# Variants of a minibinder against an ascorbate-specific PTS EIIA component

The target was the ascorbate-specific PTS system EIIA component from Atopobiaceae.

Target sequence: MLEEVLTEDLVETHYKAVDRDDAVREAGRLLVKKGVAKEEYIEAMIENVKVNGTYIVIAPGIAMPHARPEKGARGIGFALVSLADPVVFGHPKNDPVQLVIALCAIDHQTHLNALSDLAELLSDPVNVEKILQADTPAEVLEVTNRK

Starting minibinder, 94 residues: GRESLYEALNIVRKRFVKLYNKVYDQVSEKQKEKRMRWLINLMKFLLKYYIYFLADYFGLKDMTKEDKDEALREIMKELLEDIGVDDEEFLKVD

Here is the predicted structure of the unmutated complex.
């Protein structure tokens, strides 16, 4: 379930990012602080965006940075950071970004379930709007823990 | 091996078909085209991400970028058939 991998300590609201790399790094710091990823994973996510482009900006305003599990993944966790000011990632159609959801996993079964729940959550743009307007991690969880 | 990767992808595909049908039944006719296209693109992104994850998880070091692109194309083709969408734009991979 999504609530198992997207916990309160993996949520930050209204972060003031100075650029794309800062936004990605802050989401990665949540993963590292919780012990889900090593510092190496942060660098890997930033490198992935540089090398493979802005395909990770999957919808207007939403980026899902990630890296290969061998680059420092220690467990499963989705870090969600809403941005105080929109940030340009360089995507031709989906910029600017207001929501960053960093993905990290080492187990495919739990990962599969969490991805399915994430897809369902994001399938309704009302959920995205509620997340963007939330002022606290607890308010974000009220939306992400829907059942 | 590669068989395990495709088995996992098929499980995700079947879940995504159920999600697609659920959302389709809930979305108003006015919003239907925009919402359903957005959902297919989200599913495609998640499938691409999951292919790369599974390749690493199952230790498939011989699976090239071209092999992963083909896997994505194949699973997307099956997904589109299951949901009754005939739009080859969704089969393009980067």
């Amino acid at each position: 379930m999504l609530e198992e991998v997207l916990t309160e300590d993996l949520v930050e609201t209204h972060y003031k990012a100075v650029d794309r790399d800062d936004a990605v790094r802050e989401a990665g710091r949540l993963l590292v602080k919780k012990g889900v990823a090593k510092e190496e994973y942060i660098e890997a996510m930033i490198e992935n965006v540089k090398v493979n482009g802005t395909y990770i900006v999957i919808a207007p305003g939403i980026a899902m940075p990630h890296a290969r599990p061998e680059k420092g993944a220690r467990g499963i966790g989705f870090a969600l950071v809403s941005l105080a000011d929109p940030v340009v990632f360089g995507h031709p159609k989906n910029d600017p970004v207001q929501l960053v959801i960093a993905l990290c996993a080492i187990d495919h079964q739990t990962h599969l379930n969490a991805l399915s729940d994430l897809a369902e959550l994001l399938s309704d743009p009302v959920n995205v709007e509620k997340i963007l307007q939330a002022d606290t991690p607890a308010e974000v969880l009220e939306v992400t823990n829907r059942k | 091996g590669r068989e395990s990767l495709y088995e996992a992808l098929n499980i995700v595909r079947k879940r995504f078909v159920k999600l697609y049908n659920k959302v389709y039944d809930q979305v108003s006719e006015k919003q239907k085209e925009k919402r359903m296209r957005w959902l297919i693109n989200l599913m495609k992104f998640l499938l691409k991400y999951y292919i790369y994850f599974l390749a690493d998880y199952f230790g498939l070091k011989d699976m090239t970028k071209e092999d992963k692109d083909e896997a994505l194309r194949e699973i997307m083709k099956e997904l589109l058939e299951d949901i009754g969408v005939d739009d080859e734009e969704f089969l393009k991979v980067d």

All structures and effects on binding are a prediction model's estimates, presumably reasonable but not measured.

## Y49T and F53T

The Y49T/F53T mutant was predicted to bind far more weakly than the starting design, which remained the reference (the best design so far). On binder helix 2, Y49 had packed against target H66, L103, H111 and L115 and hydrogen-bonded to H111, while its neighbor F53 covered target P69, A105 to H108, and H111. The short threonines retained only contact with target H66 and a graze of P69. Lost aromatic surface probably explained the drop, although the two mutations were not separated.

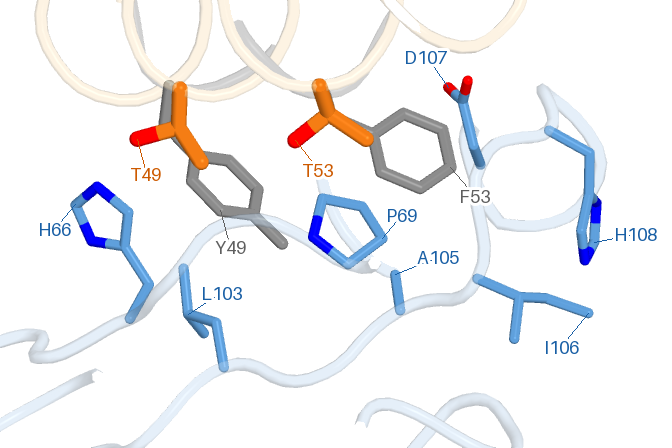
Binder Y49T and F53T near target H66, P69, L103 and H108, with old side chains gray, new ones orange and target residues blue. Here and below, any dashes link polar atoms that lie close in one sampled model; only those that persist from model to model count as bonds in the text.

## Y49S and Y50F

Incorporating Y49S and Y50F raised the predicted affinity, and this mutant became the reference. Binder S49 gave up the tyrosine's contacts and lay against target Y55. Binder F50, lacking a hydroxyl, lost the hydrogen bond to the target H108 backbone but stayed on H111, L112 and L115. Earlier in helix 2, binder W38 moved its packing to target P60 and P125 and hydrogen-bonded to the L122 backbone. Neither tyrosine appeared essential, and the pair may have let the helix settle more favorably.

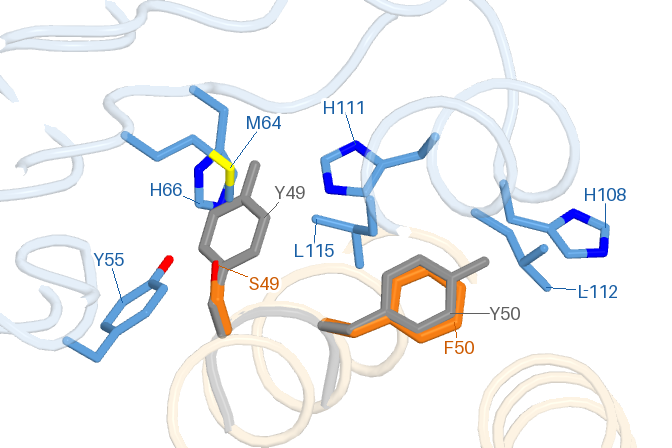
Binder Y49S and Y50F near target Y55, H66, H111, L112 and L115, with the old binder laid onto the new pose.

## V12L and K22E

Relative to the reference, V12L and K22E strengthened the modelled interaction, and both helix 1 mutations were carried forward. Binder V12 had touched only target L112, whereas the longer leucine also reached L115. K22E removed a salt bridge to target E120 and left no lasting contact. Fuller hydrophobic packing at position 12 was the more plausible source of the gain, but neither mutation was tested alone.

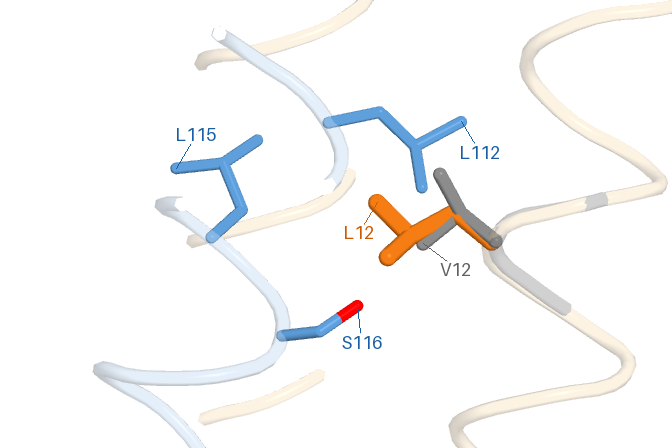
Binder V12L beside target L112, L115 and S116.

## A8F and L12M

Given A8F and L12M, the binder was expected to bind far worse, and neither was kept. Binder A8 had only grazed target H108 and L112, whereas F8 lay against L115 and S116. Binder residue 12 left target L112 and L115 for S116, A119 and E120 as the pose changed. The new ring may have competed for the surface that leucine had occupied, displacing helix 1.

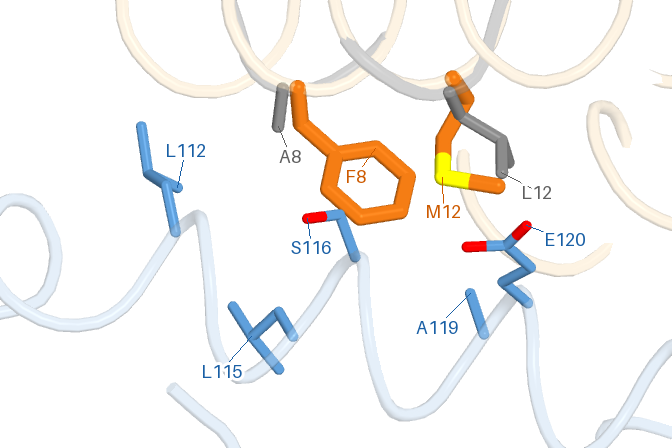
Binder A8F and L12M near target L112, L115, S116, A119 and E120, with the old binder laid onto the new pose.

## L42Q and Y52H

Predicted binding of the L42Q/Y52H mutant was far weaker than that of the reference. In helix 2, binder L42 had rested on target L122, but glutamine found no stable partner. Binder H52 kept the tyrosine's contact with target Y55 and lost that with target N52, and the binder docked differently. A polar amide probably suited the hydrophobic L122 surface poorly, though the histidine could also have contributed.

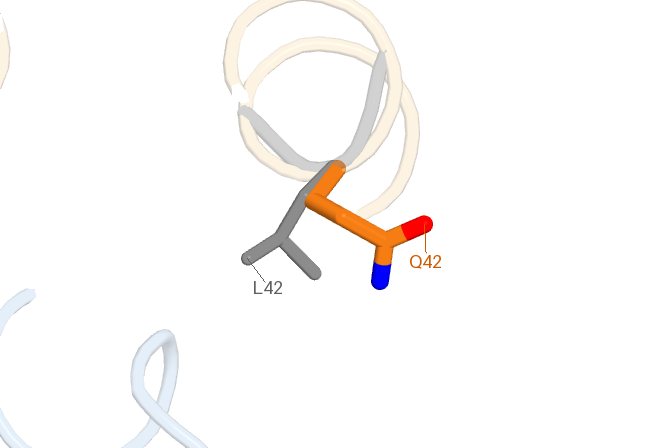
Binder L42Q, with the old binder laid onto the new pose and no target residue near enough to be drawn.

## L39Y

Introducing L39Y alone sharply reduced the predicted affinity. Binder L39, on helix 2, had packed against target S123, and with tyrosine there the binder could not be placed reliably. The larger, rigid ring may not have fitted so near the target helix, but there were no dependable new contacts to support this.

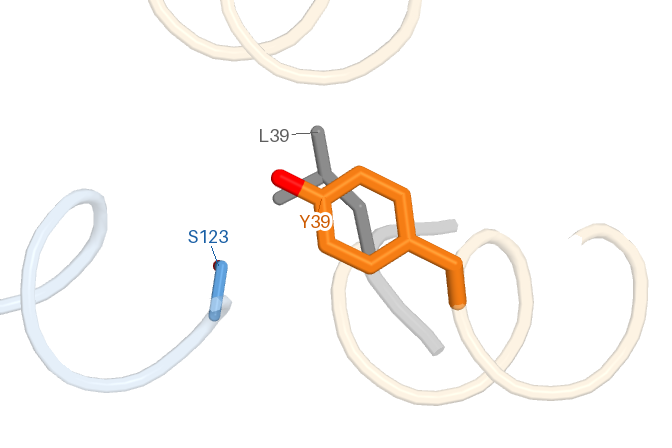
Binder L39Y beside target S123.

## F53Q

Compared with the reference, F53Q made the computed interaction far weaker. Binder F53 had sat among target H66, P69, H108 and H111. Glutamine contacted only H66, to which it hydrogen-bonded, and binder D56 lost its packing against target R68. This single mutation suggested that a hydrogen bond could not replace an aromatic face spread across histidine and proline rings.

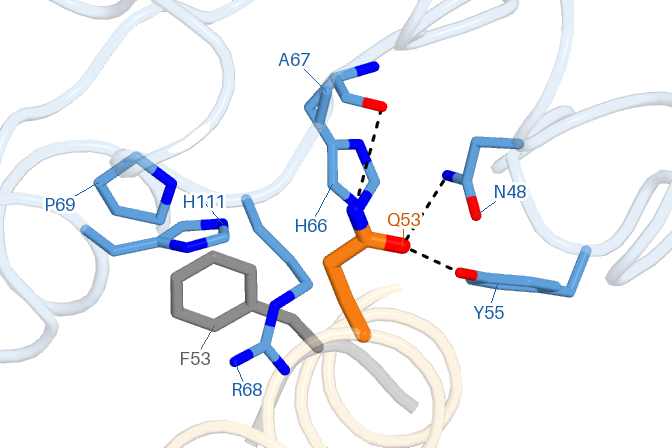
Binder F53Q near target H66, R68, P69 and H111.

## L19F and L39G

With L19F and L39G, the binder was predicted to bind far worse. Binder L19 on helix 1 had contacted target A119 and E120, and binder L39 on helix 2 had contacted target S123. The mutant had no trustworthy pose, so its contacts could not explain the result. Crowding by phenylalanine was possible, as was lost packing or helix stability from glycine.

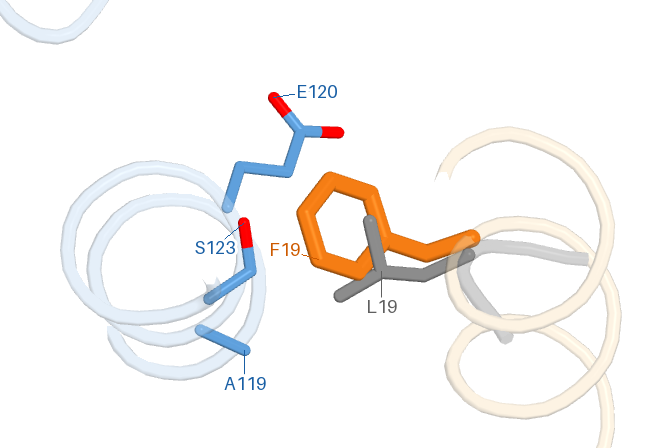
Binder L19F near target A119, E120 and S123, with the mutant laid onto the earlier design's pose.

## F16Y and L42F

The F16Y/L42F mutant fell far below the reference in predicted binding. Binder F16 on helix 1 had touched target A119, and binder L42 had touched target L122; both replacements met target S123 instead. Binder W38 also lost target P60, and binder F45 lost target H91 and N94. The added bulk may have prevented close seating at this end of the interface.

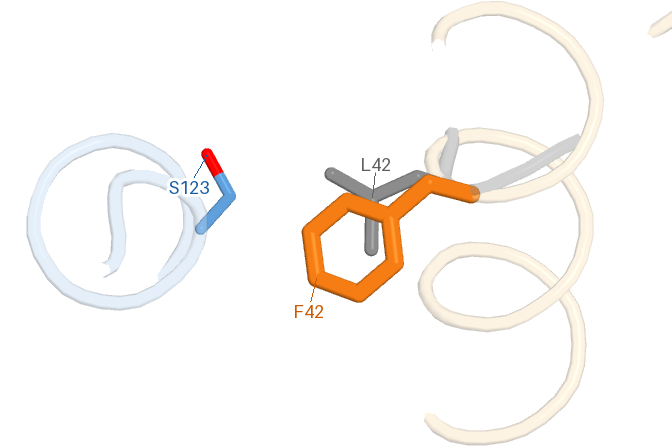
Binder L42F beside target S123, with the old binder laid onto the new pose.

## F53S and K65Y

Incorporating F53S and K65Y greatly lowered the expected affinity. Binder S53 only brushed target A67, P69 and A105, giving up the phenylalanine's histidine contacts. On helix 3, binder K65 had made no persistent contact, whereas Y65 packed against and hydrogen-bonded to target R68. That addition apparently did not offset removal of the ring at position 53, consistent with F53Q.

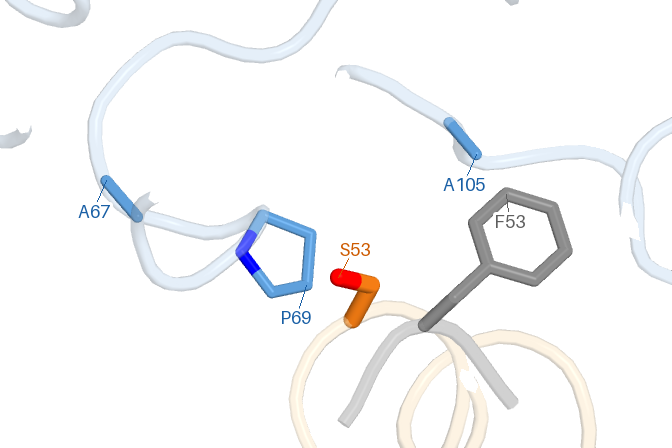
Binder F53S near target A67, P69 and A105, with the old binder laid onto the new pose.

## L46A and K65T

Relative to the reference, L46A and K65T made the modelled interaction much weaker. From the middle of helix 2, binder L46 had bridged target loop residue I58 and helix residue A119. Alanine only skimmed target S123 in an altered pose. Binder residue 65 had no stable target contact before or after, so loss of the bridging leucine was the likelier cause.

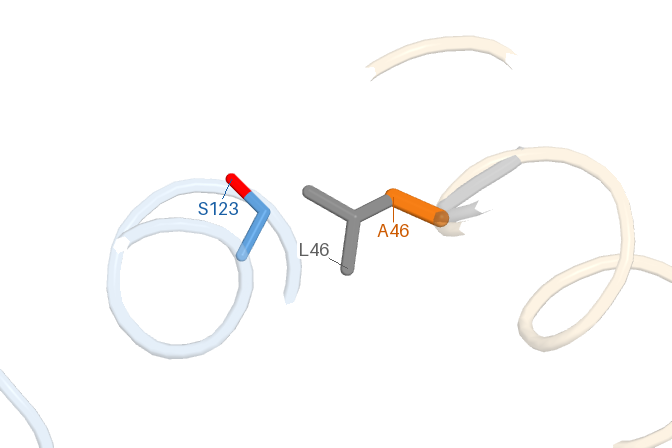
Binder L46A beside target S123, with the old binder laid onto the new pose.

## L12D and K65R

A binder carrying L12D and K65R was expected to bind far worse. Binder D12 scarcely reached target L112 and no longer met L115, and binder R15 also lost its packing on target L112. Binder R65, like the lysine, made no lasting contact. A short, charged side chain probably matched the two target leucines poorly, since burying a carboxylate without a polar partner is costly.

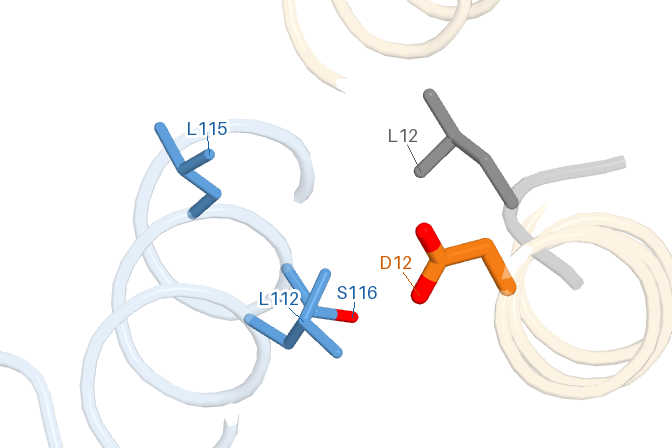
Binder L12D beside target L112, L115 and S116.

## F50I and K65L

Computed binding was far weaker for the F50I/K65L mutant than for the reference. Binder I50 retained target L112 and L115 but lost H111, while binder L65 did not engage the target. Binder S49 gained a hydrogen bond to target H66, but binder I11, L12 and R15 each lost packing against the target leucines. The flat ring at position 50 may have both covered H111 and helped seat helix 1, which branched isoleucine did less well.

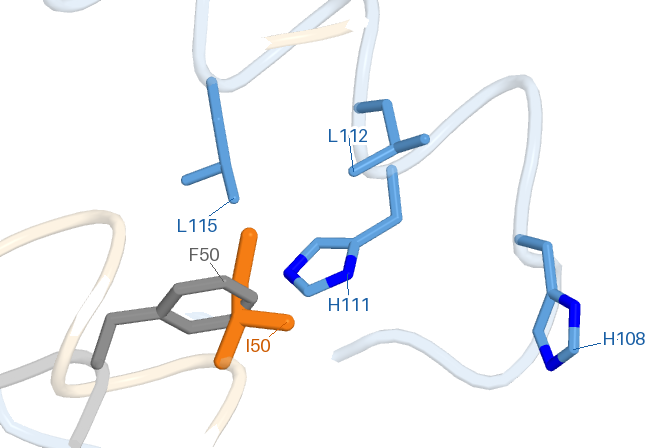
Binder F50I near target H108, H111, L112 and L115.

## L12Y and R35D

Introducing L12Y and R35D cut the predicted affinity steeply. On helix 2, binder R35 had formed a salt bridge with target D124, hydrogen-bonded to the S123 backbone and packed against P125. Aspartate could have been repelled by D124, and tyrosine may have been too large for binder L12's place on target L112 and L115. The mutant's pose was too uncertain to support either explanation.

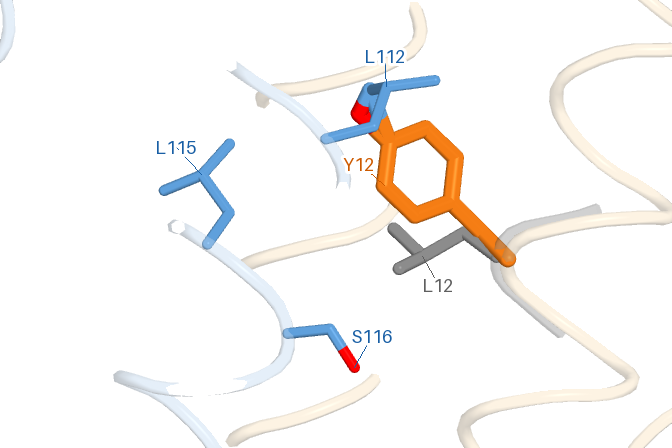
Binder L12Y beside target L112, L115 and S116.

## Y52D and F53Y

Against the reference, Y52D and F53Y greatly weakened the predicted interaction. Binder D52 kept target Y55 but lost target N52. Binder Y53 retained target H66 and H111 while exchanging P69 and H108 for L103 and L115. Elsewhere, binder L12 slipped off target L112 and L115 onto S116, and binder R35 lost its hydrogen bond to target S123. Either mutation could have caused this wider rearrangement.

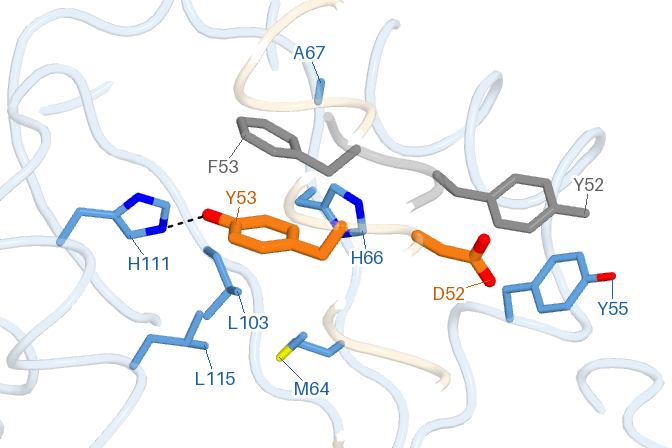
Binder Y52D and F53Y near target Y55, H66, L103, H111 and L115.

## R15L and L54Y

Given R15L and L54Y, the binder was predicted to bind much worse. On helix 1, binder R15 had lain along target L112 and hydrogen-bonded to N113 and S116; leucine, unable to form those bonds, touched target Q109. On helix 2, binder residue 54 left target H108 for R68 and E70, hydrogen-bonding to the latter. The pose shifted and binder I11 and L12 came off target L112, losses that probably outweighed the new contacts.

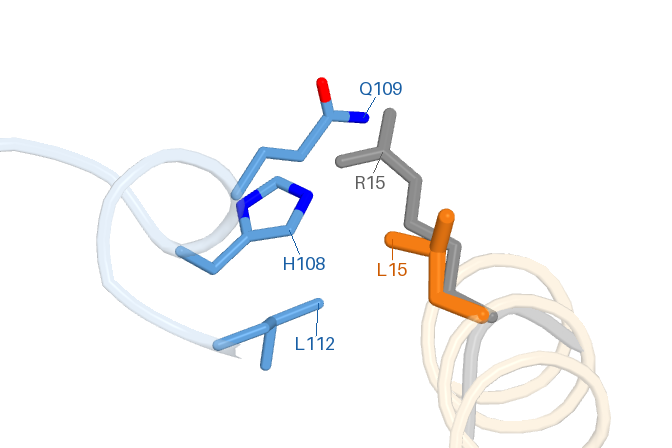
Binder R15L near target H108, Q109 and L112, with the old binder laid onto the new pose.

## F45G

The F45G mutant was predicted to bind more strongly than the reference and replaced it. On helix 2, binder F45 had contacted target I58, H91 and N94, whereas glycine only grazed I58. New contacts appeared elsewhere: binder L12 reached target S116, binder W38 reached target I62, and the binder's terminal D94 formed a salt bridge with target K93. Because glycine usually destabilizes a helix, the gain suggested that the ring had obstructed a closer fit.

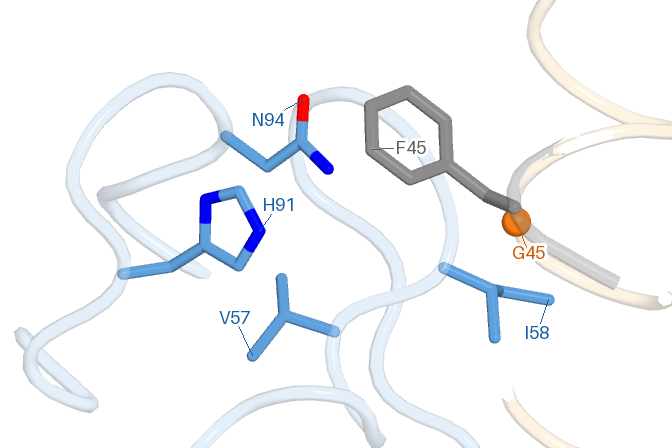
Binder F45G near target V57, I58, H91 and N94.

## I11V and F53Y

Incorporating I11V and F53Y left the predicted affinity about the same, and the reference was retained. On helix 1, binder V11 still contacted target L112. Binder Y53 preserved the ring contacts with target H66, P69, H108 and H111 and added packing and a backbone hydrogen bond at D107. Tyrosine thus seemed tolerated here, which pointed to Y52D in the earlier Y52D/F53Y loss, although the backgrounds differed.

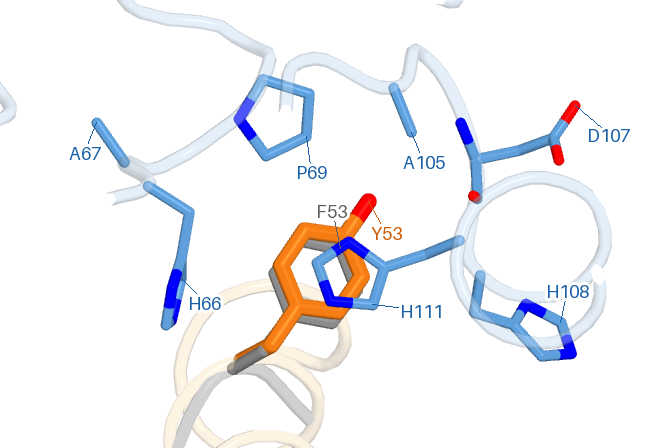
Binder F53Y near target H66, P69, D107, H108 and H111.

## Final design

The best design was the F45G mutant, which also carried V12L, K22E, Y49S and Y50F. It was predicted to bind far better than the start, with a confidently modelled interface.

Final sequence: GRESLYEALNILRKRFVKLYNEVYDQVSEKQKEKRMRWLINLMKGLLKSFIYFLADYFGLKDMTKEDKDEALREIMKELLEDIGVDDEEFLKVD

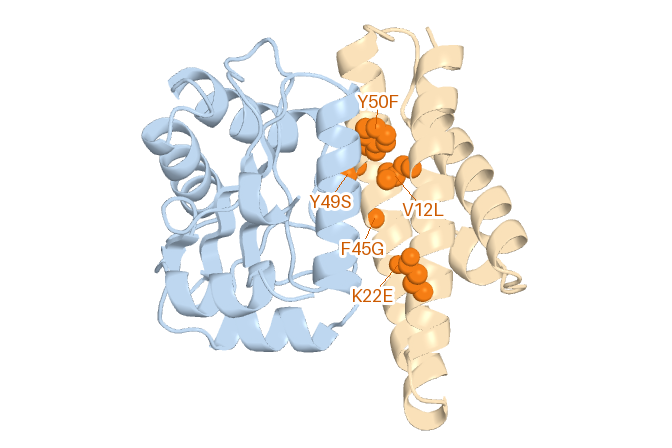
The final complex, with the target pale blue, the binder pale orange and side chains that differ from the start as orange spheres.

## What the predictions favored

The predictions favored hydrophobic cover of the target helix running from H108 to S123. On the binder, this meant aliphatic residues at 11 and 12 and phenylalanine at 50 against target L112 and its neighbors, followed by F16 and leucines at 19, 39, 42 and 46 along target A119 to S123. Binder position 53 called for an aromatic ring among target H66, P69, H108 and H111. Around this core, the best design kept binder R15 at target N113, binder R35 at target D124, binder W38 at target P60 and P125, and binder Y52 at target Y55.

Small residues suited binder positions 45 and 49, which faced target I58 and Y55, and the salt bridge to target E120 appeared dispensable. Single mutations argued most directly against removing the binder's ring at 53 or introducing one at 39. Paired mutations, with less certain attribution, also disfavored aspartate at 12, 35 or 52, added bulk at 8, 12, 19 or 42, glutamine at 42, alanine at 46, and loss of R15 or the ring at 50.